# Fitting a nanobody to the strands of LSm3

A methionine lies on a surface strand of U6 snRNA-associated Sm-like protein LSm3, offering its flexible, oily side chain beside an isoleucine and a phenylalanine. Our binder, a nanobody, is modelled over this patch.

Target sequence: MADEVDQQQTTNTVEEPLDLIRLSLDERIYVKMRNDRELRGRLHAYDQHLNMILGDVEETVTTIEIDEETYEEIYKSTKRNIPMLFVRGDGVVLVAPPLRVG

Starting nanobody: QVQLVESGGGLVQAGGSLRLSCAASGYTDGILFMGWFRQAPGKEREGVAAMDSESDLTLYADSVKGRFTISRDKGKNTVYLQMDSLKPEDTATYYCAAQVQLSSGDYSAHWGQGTQVTVSS

Here is the predicted structure of the unmutated complex.
Amino acid sequence: MADEVDQQQTTNTVEEPLDLIRLSLDERIYVKMRNDRELRGRLHAYDQHLNMILGDVEETVTTIEIDEETYEEIYKSTKRNIPMLFVRGDGVVLVAPPLRVG
Amino acid sequence: QVQLVESGGGLVQAGGSLRLSCAASGYTDGILFMGWFRQAPGKEREGVAAMDSESDLTLYADSVKGRFTISRDKGKNTVYLQMDSLKPEDTATYYCAAQVQLSSGDYSAHWGQGTQVTVSS
């Protein structure tokens, strides 16, 4: 018999993607796109449809190539910096705080 | 190559208005959006407003909502930034920006030369 008294339904709890995005305004944000692109950039503006203005963006694109001799999959990632980027919300899969990677 | 030419900056008293213009020429068919960034001395460039090239979708930074309005010409190659109720904090160099999709599927960012807006108290 579990006593599940949850009294932390406060504004400090992120329950929806828009809440996370609002907290990320003027901060860096991670955005995963449908086309295997990942974006890390400063969030300058957004709307309820996840359209966003990002600045100082690092874009990572991951592709898979097949070695024609061994038939093995080769994963390649390409990174580049984009000073500004408009993101259409219809291409967004996921938004999150930037991951701490090493 | 796309070229962006800005105009309309100047000196104005607090509470006043200015209208910035940005005309795009060259390879304009690849433009996905146009918008405005600004940079005050000693600060990083920040986004102000953007407009999608095909639709009426607009975005604004919270600091300018209700005061600034981005719009465009019917031809989609000129965008305007109407700046009302200007504050000293709006003093900055304003840059027109375009995101352009290249034939390779990549995209690039392009900037205008910048136009100075100075708001005196």

All structures and binding changes here are computed, not measured at the bench. Numbering is sequential along each chain and follows no antibody scheme.

At the start, the binder's CDR3 loop and framework surround target Met84, CDR2 lies over target Ile53 and Phe86, and CDR1 meets the stretch from Met84 to Phe86. A script makes each mutant from the baseline, meaning the best design so far.

## CDR3 around target Met84 and Arg80

What's the binding verdict on Ala97→Tyr?

Result: Unfavorable, with much weaker predicted binding. Binder Ala97, in CDR3, rests against target Met84. With tyrosine there, the nanobody cannot be placed reliably, which suggests that the ring has too little room. Alanine stays.

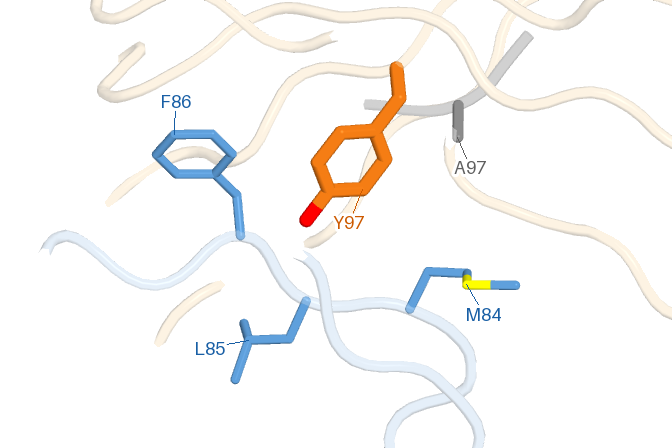
Ala97→Tyr beside target Met84, Leu85 and Phe86, with the old side chain gray, the new one orange and target residues blue. Each close-up shows one of several predicted models, with close polar atoms joined by dashes; the text goes by what most predictions agree on, which may be fewer bonds.

Is Asp106→Tyr something I'd regret ordering?

Result: Not really, as predicted binding is about the same. This CDR3 aspartate only grazes target Arg80, whereas tyrosine lies against it, and binder Phe33 also picks up target Arg88. The added contact brings no clear benefit, so the baseline stands.

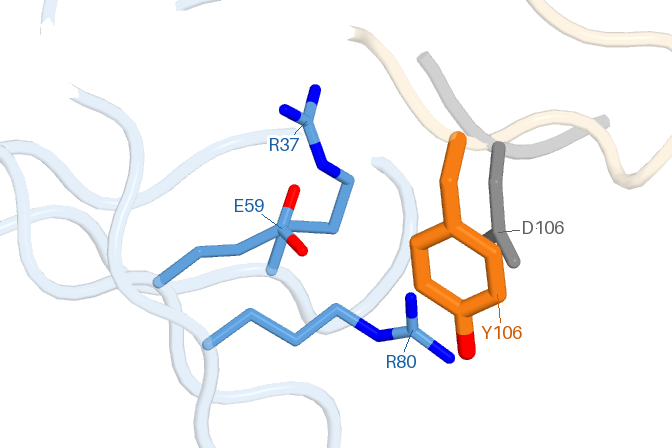
Asp106→Tyr with target Arg37, Glu59 and Arg80.

## CDR2 across the target's strands

Is Leu59→Asn a gain-of-affinity edit?

Result: No, it sharply reduces predicted affinity. Binder Leu59 nestles among target Ala45, Tyr46, Asp47, Asn51, Met52, Ile53 and Phe86. The mutant has no dependable binding pose. Asparagine is close to leucine in size, so the likely problem is burying a polar amide.

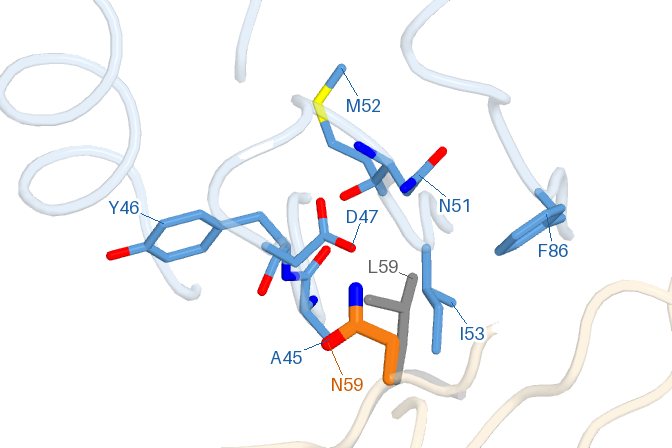
Leu59→Asn laid onto the earlier design's pose, among target residues including Tyr46, Ile53 and Phe86.

What does Leu59→Ser do to affinity?

Result: It lowers predicted affinity a great deal. Again, no convincing complex emerges. Serine is both polar and short, and probably cannot cover the surface that leucine spans. The baseline keeps Leu59.

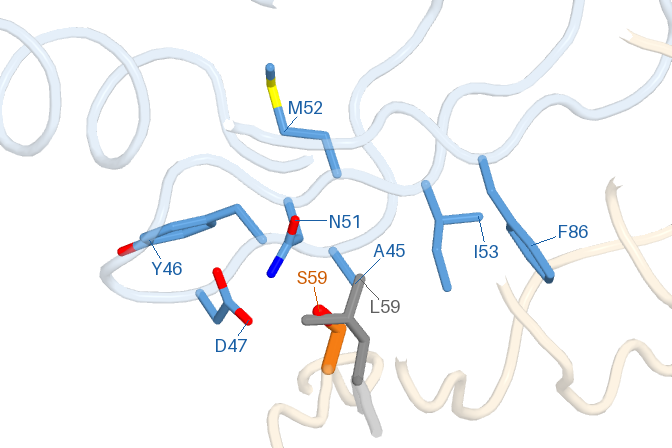
Leu59→Ser among target residues including Tyr46, Met52, Ile53 and Phe86.

## CDR1 near target Ile53

How should Gly35→Leu rank against the baseline?

Result: Above it in predicted binding. Glycine at this CDR1 position makes no lasting contact, while leucine reaches target Ile53 and Met84. Binder Phe33 also gains contact with target Arg88. Leucine plausibly fills a gap between hydrophobic side chains, and the edit joins the baseline.

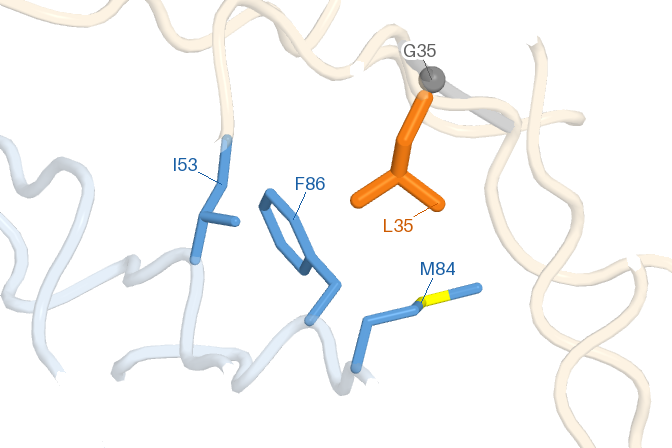
Gly35→Leu with target Ile53, Met84 and Phe86.

## CDR2 toward target Phe86 and Arg88

Does binding rise after Asp56→Gly?

Result: No, it is predicted to stay flat. Neither residue at this CDR2 position holds a contact with the target, which may explain the indifference, although neighboring binder Leu57 loses touch with target Phe86. The edit is not kept.

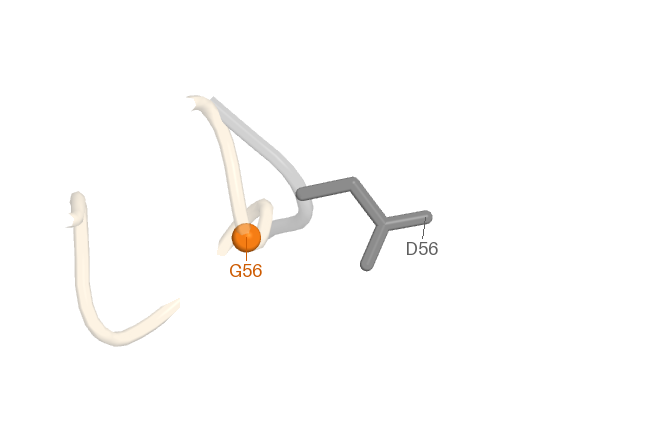
Asp56→Gly, with no target residue near enough to draw.

What's the binding verdict on Leu57→Trp?

Result: Unfavorable, with far weaker binding expected. Binder Leu57 leans on target Asn51 and Phe86, and tryptophan leaves the nanobody's placement uncertain. Both side chains are hydrophobic, so the bulk and shape of the indole are the likelier trouble.

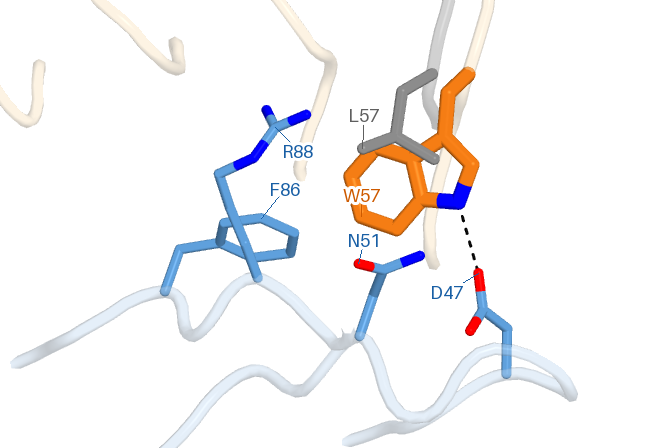
Leu57→Trp with target Asp47, Asn51, Phe86 and Arg88.

Would I regret ordering Asp52→Thr?

Result: Probably, since predicted binding gets worse. Binder Asp52 forms a salt bridge with target Arg88. Neutral threonine touches target Phe86 instead, and the pose shifts. Binder Phe33 trades target Arg88 for Ile53, Met84 and Leu85, binder Gly47 loses its backbone hydrogen bond to target His44, and binder Gln99 leaves target Leu85. The charge pair seems to help hold the nanobody in register, and aspartate remains.

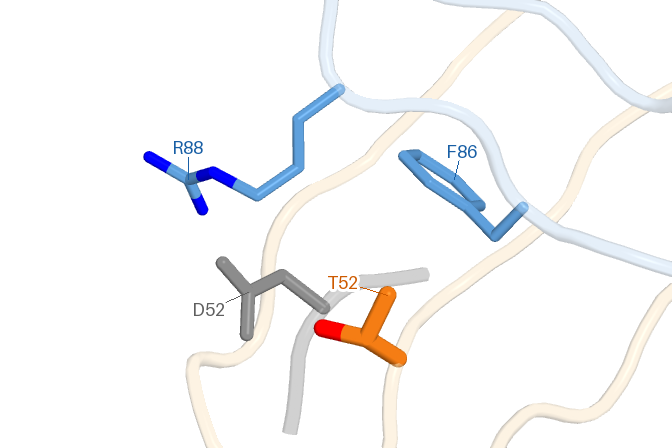
Asp52→Thr with target Phe86 and Arg88.

Is Leu57→Ile a gain-of-affinity edit?

Result: No, it reduces computed affinity. Where leucine meets target Asn51 and Phe86, isoleucine merely brushes Asn51. It has the same atoms but branches nearer the backbone. Taken with the tryptophan mutant, this suggests that shape matters here, and Leu57 stays.

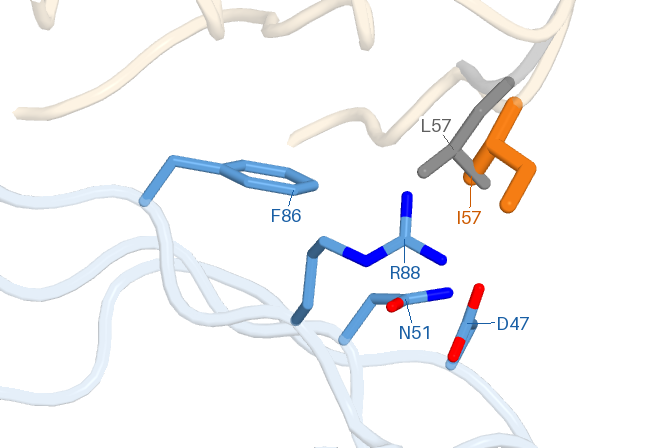
Leu57→Ile with target Asp47, Asn51, Phe86 and Arg88.

## CDR3 beside target Arg80 and Pro83

What does Tyr107→Glu do to affinity?

Result: It raises predicted affinity. Binder Tyr107 makes a backbone hydrogen bond to target Arg80. Glutamate preserves that bond and adds a salt bridge to target Arg37. A negative charge appears well suited to this arginine-bearing edge, and the edit is carried forward.

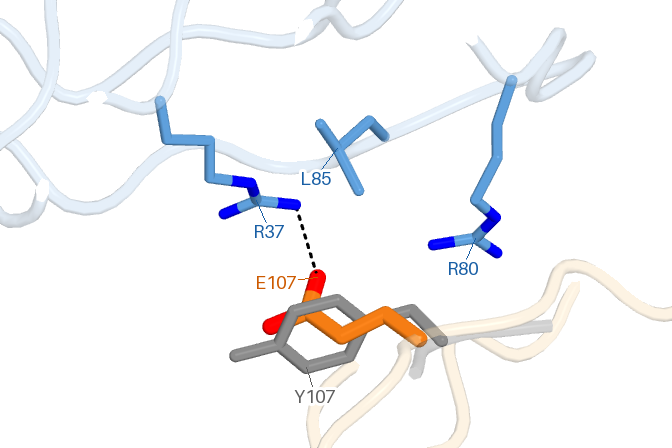
Tyr107→Glu with target Arg37, Arg80 and Leu85.

Where does Ala109→Gly rank against the baseline?

Result: Level with it in modelled binding. Binder Ala109 sits against target Pro83 and Met84, while glycine hardly reaches Met84. A close approach between like charges, binder Glu44 and target Asp56, also disappears. Either the methyl group contributes little or the changes offset each other. The baseline keeps alanine.

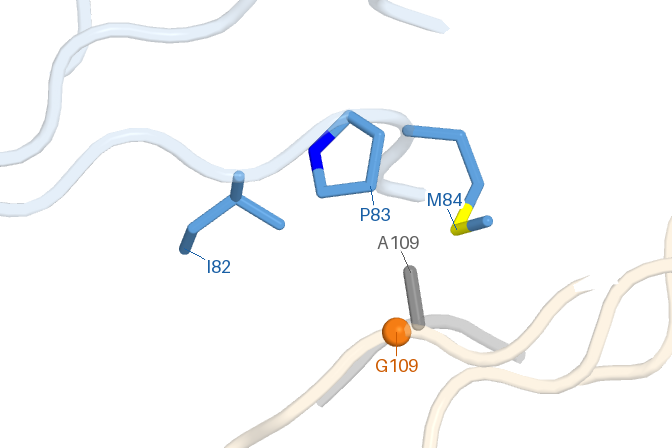
Ala109→Gly with target Ile82, Pro83 and Met84.

## CDR2 and CDR1 around target Phe86

Does binding rise after Leu59→Arg?

Result: No, it is predicted to fall steeply. The nanobody adopts a different pose, in which this CDR2 arginine pairs with target Glu38 in place of leucine's broad packing across the strands. As with asparagine and serine, a polar group seems unwelcome in the original seat, and a salt bridge elsewhere does not compensate.

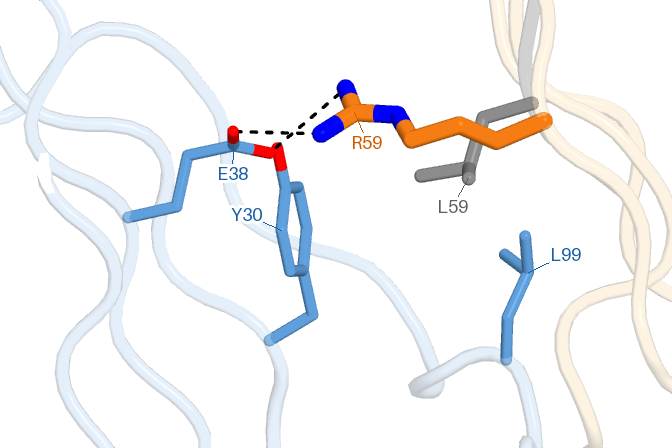
Leu59→Arg, with the old binder laid onto the new pose, near target Tyr30, Glu38 and Leu99.

What's the binding verdict on Ala50→Ile?

Result: Unfavorable, with much weaker computed binding. Binder Ala50, in CDR2, tucks against target Ile53 and Phe86, and the mutant yields no trustworthy pose. Isoleucine matches the oily surroundings but probably overfills the space. Alanine is retained.

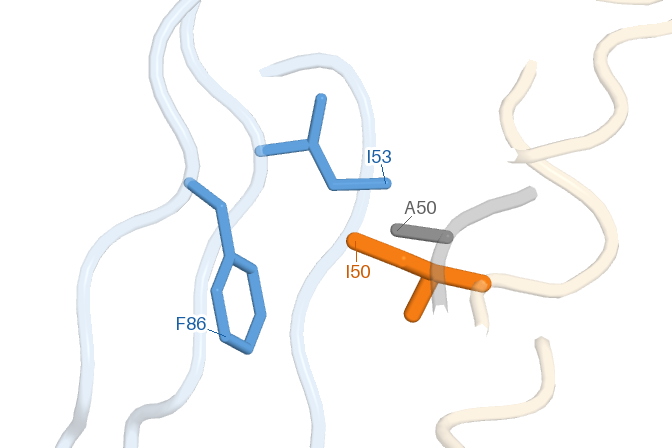
Ala50→Ile with target Ile53 and Phe86.

Is Phe33→Gln an order I'd regret?

Result: No, it improves predicted binding. In the baseline, this CDR1 phenylalanine contacts target Phe86 and Arg88. Glutamine still lies against Phe86 and also hydrogen bonds to its backbone. Binder Gln99 lets go of target Phe86 and bonds to the backbone of target Met84 instead, while binder Asp52 gains contact with Phe86. Binder Glu44 is also no longer close to the like charge of target Asp56.

The benefit may come from the glutamines together satisfying backbone groups along the target strand. Gln33 enters the baseline.

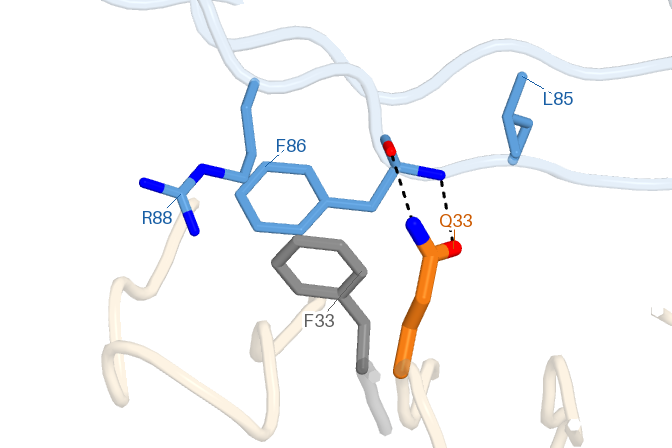
Phe33→Gln with target Leu85, Phe86 and Arg88.

## The patch formed by target Met84 and Ile53

Is Ala109→Met a gain-of-affinity edit?

Result: No, it reduces expected affinity. The CDR3 alanine touches target Pro83 and Met84, yet the longer methionine only skims Met84. Binder Phe37 loses target His44 and Ile53, and binder Ala97 loses target Met84.

Binder Leu35 does gain target Leu85, and binder Arg45 forms a salt bridge with target Asp56, though binder Glu44 approaches that same acid. Since glycine is tolerated here, extra bulk probably pries the neighboring packing apart. The edit is dropped.

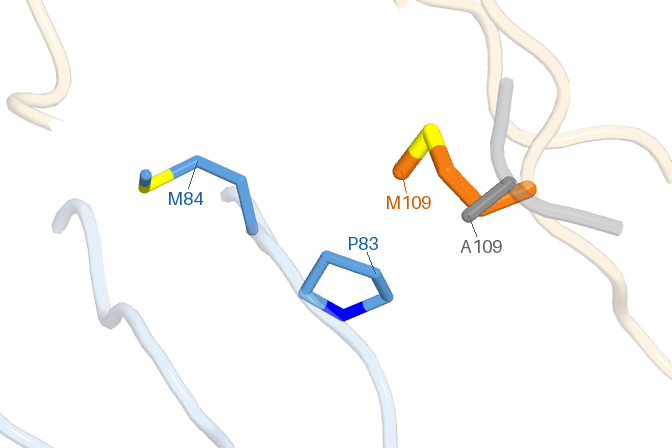
Ala109→Met with target Pro83 and Met84.

What does Ala50→Asn do to affinity?

Result: It lowers predicted affinity severely. Like alanine, asparagine at this CDR2 position contacts target Ile53 and Phe86. Nearby, however, binder Gln33 loses its hydrogen bond to the target backbone, binder Gln99 switches its bond from target Met84 back to Phe86, and binder Asp52 leaves Phe86. Binder Leu35 picks up target Ile53. Crowding would explain both this mutant and the isoleucine one, with a buried amide perhaps adding to the cost.

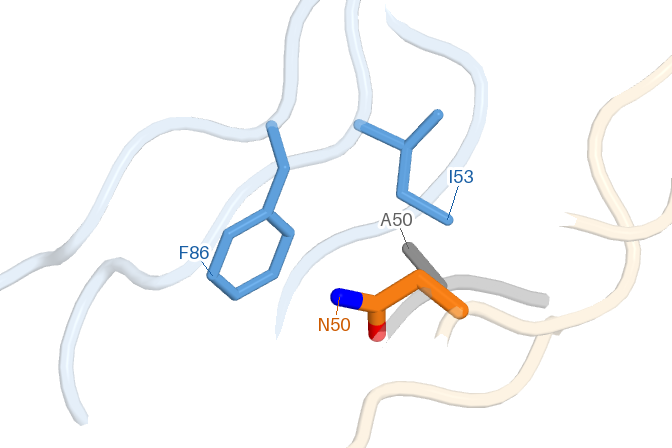
Ala50→Asn with target Ile53 and Phe86.

How should Leu35→Phe rank against the baseline?

Result: About level in predicted binding. In CDR1, Leu35 now contacts target Met84 and Phe86. Phenylalanine extends that to Ile53 and Leu85, but binder Phe37 loses target Ile53 and binder Gln99 loses target Leu85. The ring seems mostly to take over its neighbors' work, and leucine stays.

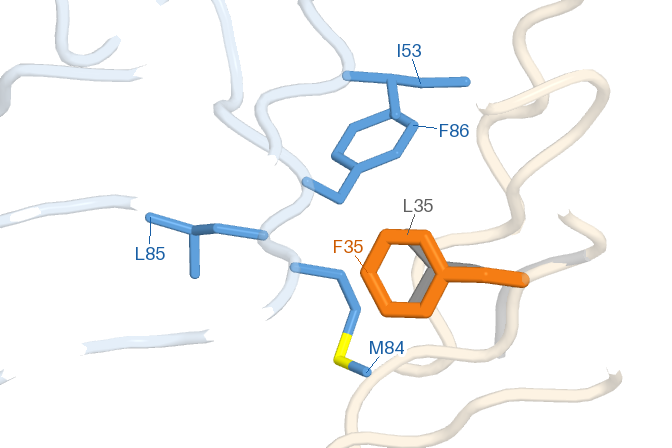
Leu35→Phe with target Ile53, Met84, Leu85 and Phe86.

## The whole interface

The best design overall carries Phe33→Gln/Gly35→Leu/Tyr107→Glu. It is predicted to bind far better than the starting nanobody, and its interface is modelled with confidence.

Final sequence: QVQLVESGGGLVQAGGSLRLSCAASGYTDGILQMLWFRQAPGKEREGVAAMDSESDLTLYADSVKGRFTISRDKGKNTVYLQMDSLKPEDTATYYCAAQVQLSSGDESAHWGQGTQVTVSS

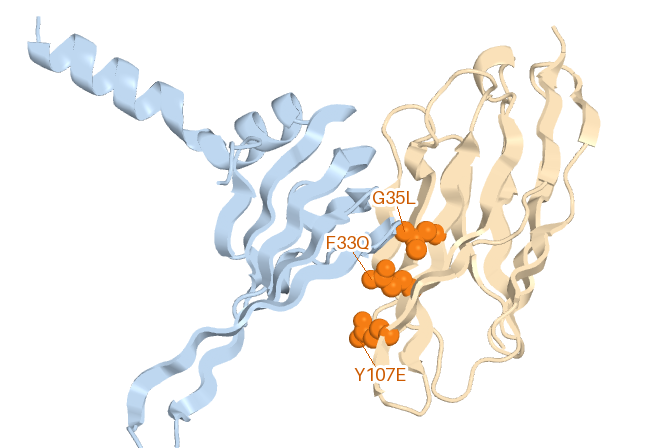
The final complex, with the target pale blue, the binder pale orange and the side chains from Phe33→Gln/Gly35→Leu/Tyr107→Glu as orange spheres.

The predictions favor a closely fitted hydrophobic cover over target Ile53, Met84 and Phe86. On the binder, that means leucine at 59 and 57, and a substantial nonpolar side chain at 35, where leucine and phenylalanine do about equally well. Binder positions 50 and 97 favor alanine, and 109 accepts alanine or glycine. Framework Phe37 and Trp111 complete the cover, although no mutant tests them.

Around that core, the predictions favor polar side chains with specific partners. Binder Gln33, alongside the unedited Gln99, hydrogen bonds to the target's strand backbone. Acids at binder positions 52 and 107 pair with target Arg88 and Arg37, respectively.

On the same computed evidence, a binder should avoid polar or charged residues at 59, added bulk at 50, 97 or 109, a differently shaped side chain at 57, and loss of the negative charge at 52.